# Shaping a nanobody against a bacterial sensor kinase

The target was a segment of a two-component sensor kinase/response regulator from Enterobacteriaceae. The site was a largely helical surface where acidic side chains lay among hydrophobic ones. All structures and effects on binding were computed from a model of the interface, and none was measured.

Target sequence: MLQMLLDFLPEVRNKVEEQLVGENPEGLVDLIHKLHGSCGYSGVPRMKNLCQLIEQQLRSGTKEEDLEPELLELLDEMDNVGREASKILG

Starting nanobody: QVQLVETGGGLVQAGGSLRLSCVASGGVGRIISMGWFRQAPGKERDFVAGIFVRYGNTYYQDSVKGRFTISRDNAKNTVYLQMNSLKPEDTAVYYCKALLHPSFSSSTGETVWGRGTLVTVSS

Folding the sequences together gives this model.
Amino acid sequence: MLQMLLDFLPEVRNKVEEQLVGENPEGLVDLIHKLHGSCGYSGVPRMKNLCQLIEQQLRSGTKEEDLEPELLELLDEMDNVGREASKILG
Amino acid sequence: QVQLVETGGGLVQAGGSLRLSCVASGGVGRIISMGWFRQAPGKERDFVAGIFVRYGNTYYQDSVKGRFTISRDNAKNTVYLQMNSLKPEDTAVYYCKALLHPSFSSSTGETVWGRGTLVTVSS
């Protein structure tokens, strides 16, 4: 469960970084939805809540560029999860 | 306060090369990513290339992939755009951009722009 989540994080990071640099990539909301689902089995409540917030905002019509603070927070949380996972798996 | 200064613009013939530089100064520790945008006359400013500081990931507009390379010298807080095989449609003012982590006085990320440097590609 946790390892499957960690294996998925680089893909999510790349899409988020594409959005943040201004590429306006397609498929961000679908990828966030998929990450949210992965969080449900992995004991990562802060990332789960953040994914839920971002998905809800995007589906309600908030534009991706207006969610820059939340996307930056998600990048930080993915790093936090990676560090905490090293303690558990190591 | 982060400040960005671009250099390296100029006139070049089609097929030629230029290297743009963007030097960051001030609170550079807050920089999350740096990148290049361009604006041709009468057009909107468009993304060209970007680089993230933490993992060094790079991103490119499709029309420049294989021709342009973004790189960063962490010691000099400088980002470069190597532009090869230049075409007349690359003519634009090129702007350096930095994305910063929020400060204590702001709850949002901050964007900083340079003044721009003109690139003219003649046929």

Residues are numbered sequentially along each chain, without an antibody numbering scheme. Each round altered the template, meaning the best design so far. Replacements were always in the nanobody, whose binding loops are CDR1, CDR2 and CDR3.

## Round 1: Tyrosine 59 to aspartate

After this CDR2 replacement, predicted affinity was far lower. Tyr59 had hydrogen-bonded to target Asn14 and Glu17 and lain against Glu17, Glu18 and Val21. The variant could not be placed reliably, plausibly because aspartate removed the ring and brought negative charge toward the glutamates.

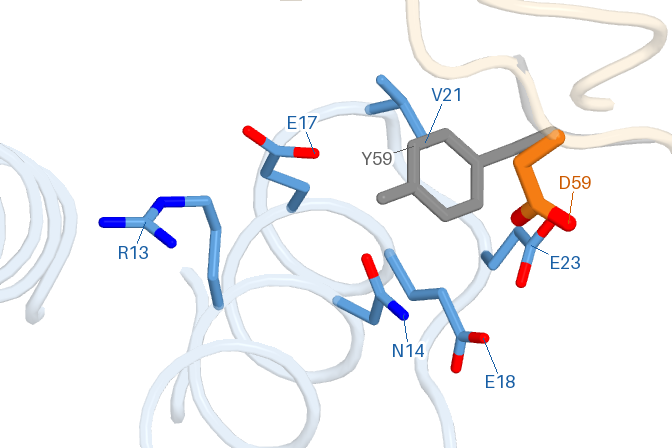
Tyrosine 59 to aspartate, overlaid on the template's pose near Asn14, Glu17, Glu18 and Val21, with the old side chain gray, the new one orange and target residues blue. Here and below, any dashes link polar atoms that lie close in one sampled model; the description keeps to bonds found in a majority of the models.

## Round 2: Asparagine 57 to lysine

This CDR2 replacement amounted to a large downgrade in predicted binding. Asn57 had hydrogen-bonded to target Glu17, whereas the lysine variant had no dependable pose. Despite its complementary charge, lysine may have been too long for a spot suited to a short amide.

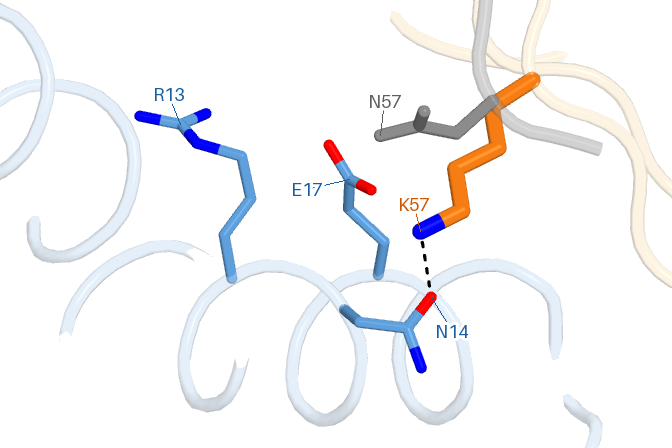
Asparagine 57 to lysine, beside target Arg13, Asn14 and Glu17.

## Round 3: Tyrosine 59 to isoleucine, glycine 109 to phenylalanine

The computed affinity conferred by this pair trailed the template's by far. Isoleucine could not make Tyr59's hydrogen bonds, and phenylalanine added bulk in CDR3 where glycine had only grazed target Leu72. The binding mode became uncertain, and either change could have been responsible.

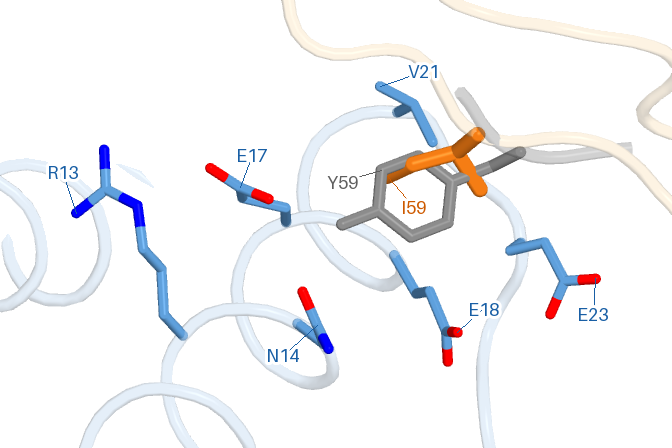
Tyrosine 59 to isoleucine, near target Asn14, Glu17, Glu18 and Val21.

## Round 4: Phenylalanine 52 to tryptophan, asparagine 57 to methionine

Set against the template, this variant's modelled binding was greatly inferior. Phe52, in CDR2, had rested on target Glu17, Leu20 and Val21. No trustworthy pose emerged, perhaps because tryptophan crowded that patch or methionine gave up the hydrogen bond to Glu17.

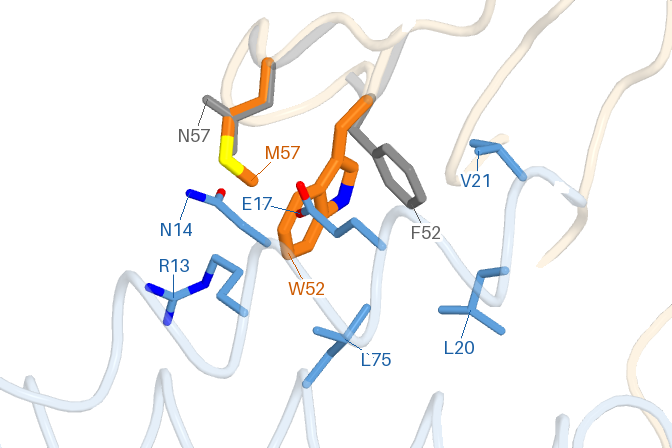
Phenylalanine 52 to tryptophan and asparagine 57 to methionine, overlaid on the template's pose near target Glu17, Leu20 and Val21.

## Round 5: Tyrosine 59 to phenylalanine, leucine 99 to phenylalanine

This pair severely impaired predicted binding. It removed Tyr59's hydroxyl and enlarged CDR3's Leu99, which had sat against target Leu20. The model settled on no clear arrangement, and this round could not separate the two effects.

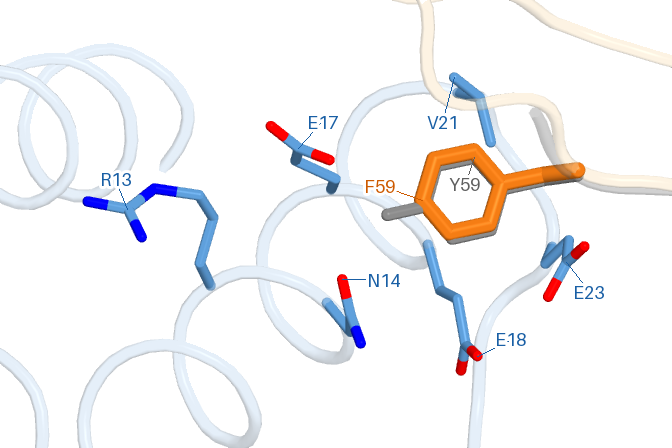
Tyrosine 59 to phenylalanine, overlaid on the template's pose near target Asn14, Glu17 and Val21.

## Round 6: Tyrosine 59 to phenylalanine

With this replacement alone, the nanobody was a far weaker predicted hit than the template. Phenylalanine kept the ring, yet the pose was again unreliable. The hydroxyl, with its hydrogen bonding to target Asn14 and Glu17, therefore seemed essential.

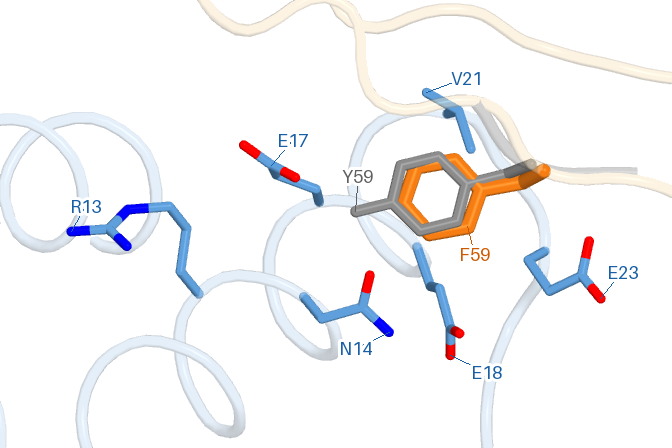
Tyrosine 59 to phenylalanine, beside target Asn14, Glu17, Glu18 and Val21.

## Round 7: Glycine 109 to valine

After this CDR3 replacement, predicted affinity was higher, and the variant became the template. Where glycine had brushed target Leu72, valine nestled against Glu68 and Pro69, probably supplying compact hydrophobic surface.

Elsewhere, nanobody Ser33 gained a hydrogen bond to target Leu20's backbone and contact with Val21, and Phe37 met target Gly22. Nanobody Arg54 no longer lay near the like charge of target Arg83. Nanobody Tyr60 lost its backbone hydrogen bond to Glu23, and Thr108 left Pro69.

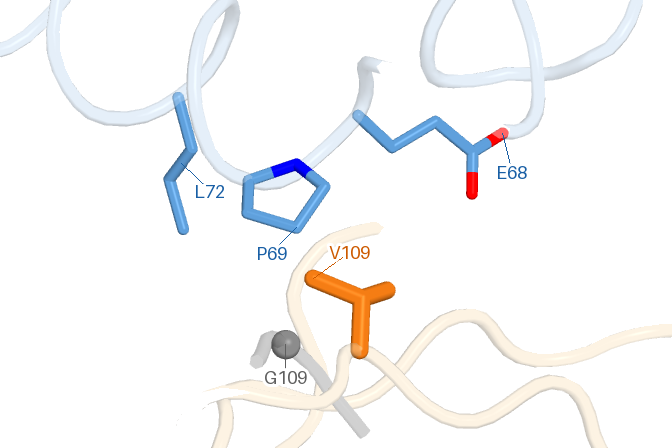
Glycine 109 to valine, beside target Glu68, Pro69 and Leu72.

## Round 8: Isoleucine 32 to phenylalanine, valine 109 to tyrosine

Together these were a steep downgrade in computed binding. Ile32, in CDR1, had leaned on target Leu72, and Val109 on Glu68 and Pro69. The variant lacked a convincing pose, and either aromatic ring might have been too bulky.

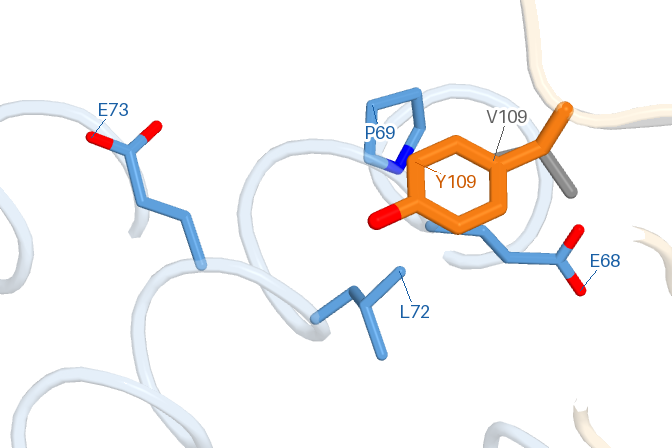
Valine 109 to tyrosine, overlaid on the template's pose near target Glu68, Pro69 and Leu72.

## Round 9: Phenylalanine 52 to serine

The predicted affinity conferred by serine fell far short of the template's. Phe52 had by now covered target Glu17, Leu20, Val21 and Leu75. Small, polar serine presumably left this greasy patch unfilled, and the complex could not be modelled with confidence.

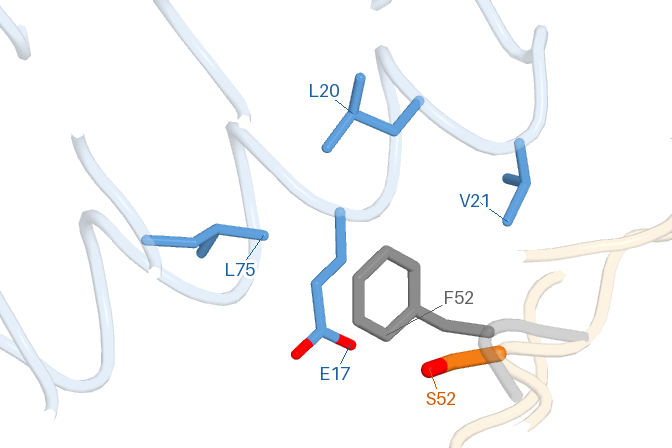
Phenylalanine 52 to serine, overlaid on the template's pose near target Glu17, Leu20, Val21 and Leu75.

## Round 10: Tyrosine 59 to asparagine, valine 109 to lysine

Compared with the template, this variant's predicted binding was much inferior. Asparagine can hydrogen-bond but probably lacked Tyr59's reach to target Glu17, while lysine put charge where valine had met Pro69. No firm pose resulted, and neither replacement was tested alone.

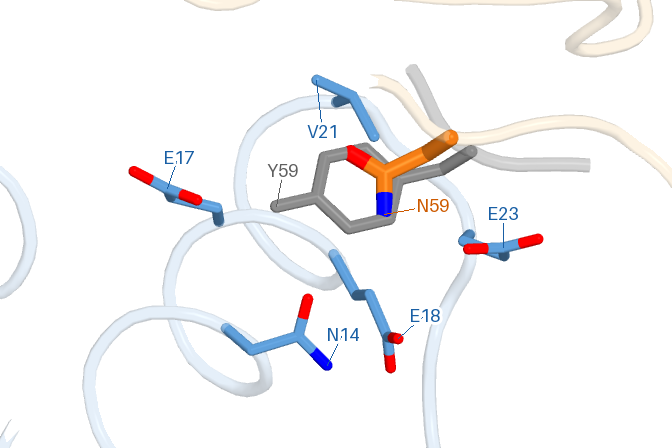
Tyrosine 59 to asparagine, near target Glu17, Glu18 and Val21.

## Round 11: Arginine 54 to threonine

This CDR2 replacement sharply impaired modelled binding. Arg54 had formed salt bridges with target Asp76 and Asp79. Short, neutral threonine could not replace them, which likely explained why the placement became doubtful.

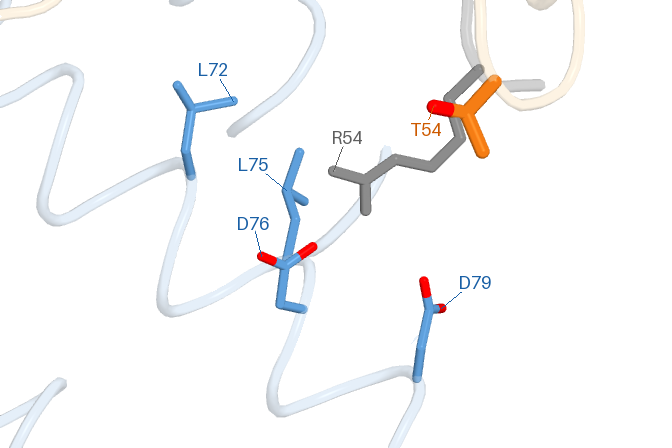
Arginine 54 to threonine, near target Asp76 and Asp79.

## Round 12: Tyrosine 59 to asparagine, lysine 97 to arginine

The nanobody carrying both was a much weaker predicted hit, with no credible pose. Lys97, in CDR3, had only skimmed target Gly22. Losing Tyr59's ring and hydroxyl seemed the likelier cause, though arginine's effect was not isolated.

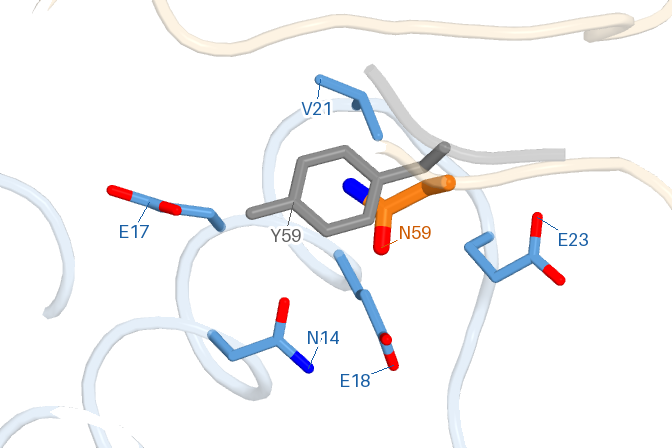
Tyrosine 59 to asparagine, beside target Asn14, Glu17, Glu18 and Val21.

## Round 13: Glycine 50 to tryptophan, arginine 54 to methionine

After these CDR2 replacements, computed affinity was far lower. Gly50 had lightly touched target Val21, where tryptophan may not have fitted, and methionine had no charge for Asp76 and Asp79. Either could have left the pose unresolved.

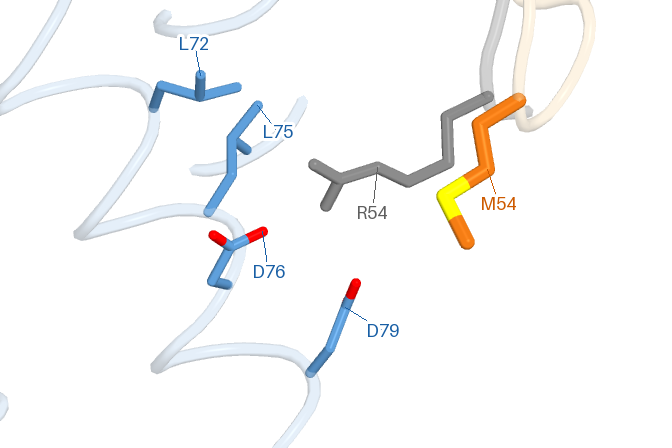
Arginine 54 to methionine, overlaid on the template's pose near target Asp76 and Asp79.

## Round 14: Methionine 34 to leucine, proline 102 to tyrosine

This pair was an upgrade in predicted binding, and both entered the template. Neither position, in CDR1 and CDR3 respectively, touched the target consistently before or after. Nanobody Tyr55 gained packing against target Asp79, while Phe52 lost Val21 and Val109 lost Glu68. These contacts did not explain the improvement.

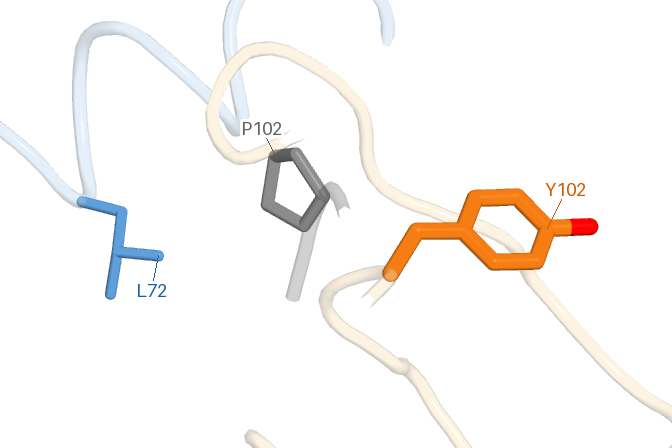
Proline 102 to tyrosine, shown with target Leu72.

## Round 15: Arginine 54 to tyrosine, serine 107 to asparagine

The expected affinity conferred by this pair trailed the template's. Tyr54 made no lasting contact in place of the salt bridges, and nanobody Tyr55 slipped off target Glu17. In CDR3, Asn107 grazed target Pro69, as serine had, and also Glu73. The lost charge was the likelier cause, although the decline was smaller than with threonine.

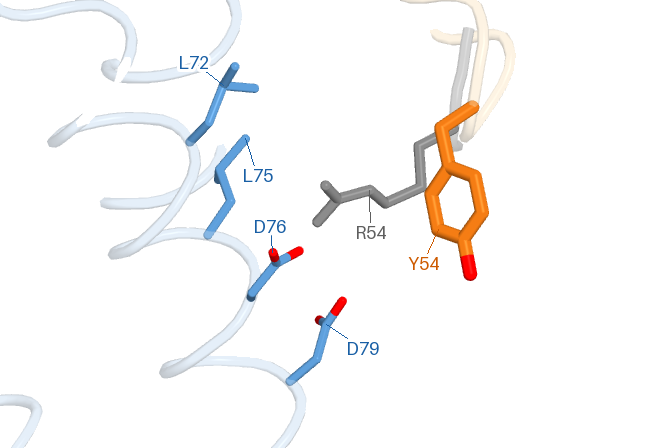
Arginine 54 to tyrosine, near target Asp76 and Asp79.

## Round 16: Tyrosine 55 to leucine

Set against the template, this CDR2 variant's predicted binding was far inferior. Tyr55 had lain against target Arg13, Glu17 and Asp79 and hydrogen-bonded to Asp79. Leucine merely brushed Arg13 and Glu17, suggesting that the ring's reach and its hydroxyl mattered.

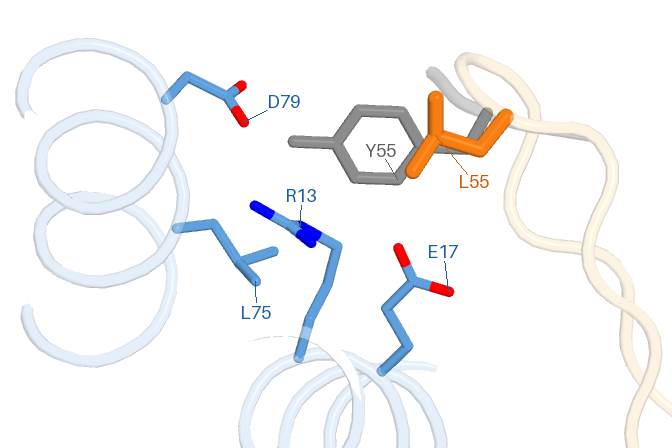
Tyrosine 55 to leucine, near target Arg13, Glu17 and Asp79.

## Round 17: Phenylalanine 52 to methionine, serine 107 to glycine

This pair improved predicted binding and was kept. Met52 held phenylalanine's contacts with target Glu17 and Leu20 but exchanged Leu75 for Val21. Gly107 skimmed target Pro69 as serine had, and nanobody Tyr55 lost its packing on Glu17. Flexible, hydrophobic methionine may have fitted the patch better, but glycine could also have contributed.

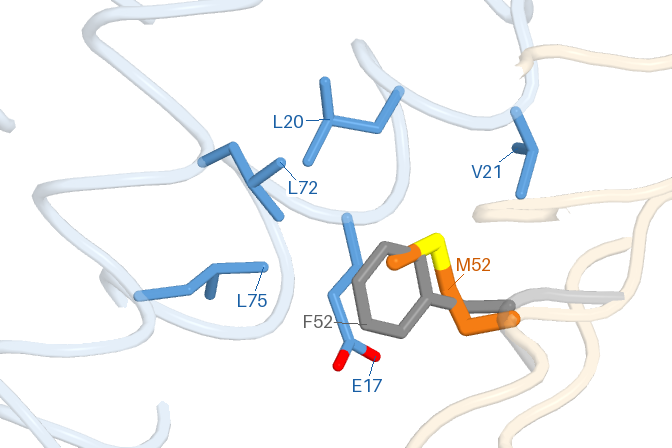
Phenylalanine 52 to methionine, beside target Glu17, Leu20, Val21 and Leu75.

## The resulting design

The round 17 design was the best overall, with a confidently modelled interface and far better predicted binding than the start. It carried Leu34, Met52, Tyr102, Gly107 and Val109.

Final nanobody: QVQLVETGGGLVQAGGSLRLSCVASGGVGRIISLGWFRQAPGKERDFVAGIMVRYGNTYYQDSVKGRFTISRDNAKNTVYLQMNSLKPEDTAVYYCKALLHYSFSSGTVETVWGRGTLVTVSS

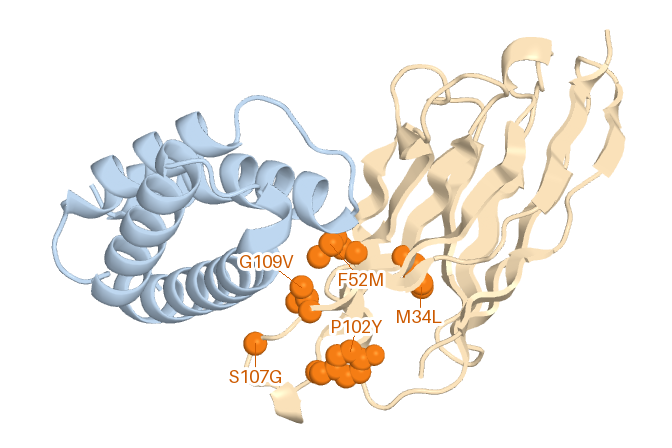
The final complex, with the target pale blue, the nanobody pale orange and side chains differing from the start as orange spheres.

## What this target wants

The predictions favored specific polar partners in CDR2: Tyr59 for target Asn14 and Glu17, Asn57 for Glu17, Tyr55 for Asp79, and positively charged Arg54 for Asp76 and Asp79.

Beside these, they favored moderately sized hydrophobic side chains: methionine or phenylalanine at nanobody position 52 over target Leu20 and Val21, and valine at 109 against Pro69. Nanobody Ile32 and His101 covered target Leu72, Leu99 met Leu20 and Glu68, and Ser33 with framework Phe37 and Phe47 held the stretch from Leu20 to Glu23, though none of these was tested alone.

The predictions disfavored losing either CDR2 tyrosine, neutralizing Arg54, putting lysine at 57 or shrinking position 52 to serine. Larger aromatics at 32, 50, 52, 99 and 109 appeared only in poorly rated pairs, so the case against them remained tentative.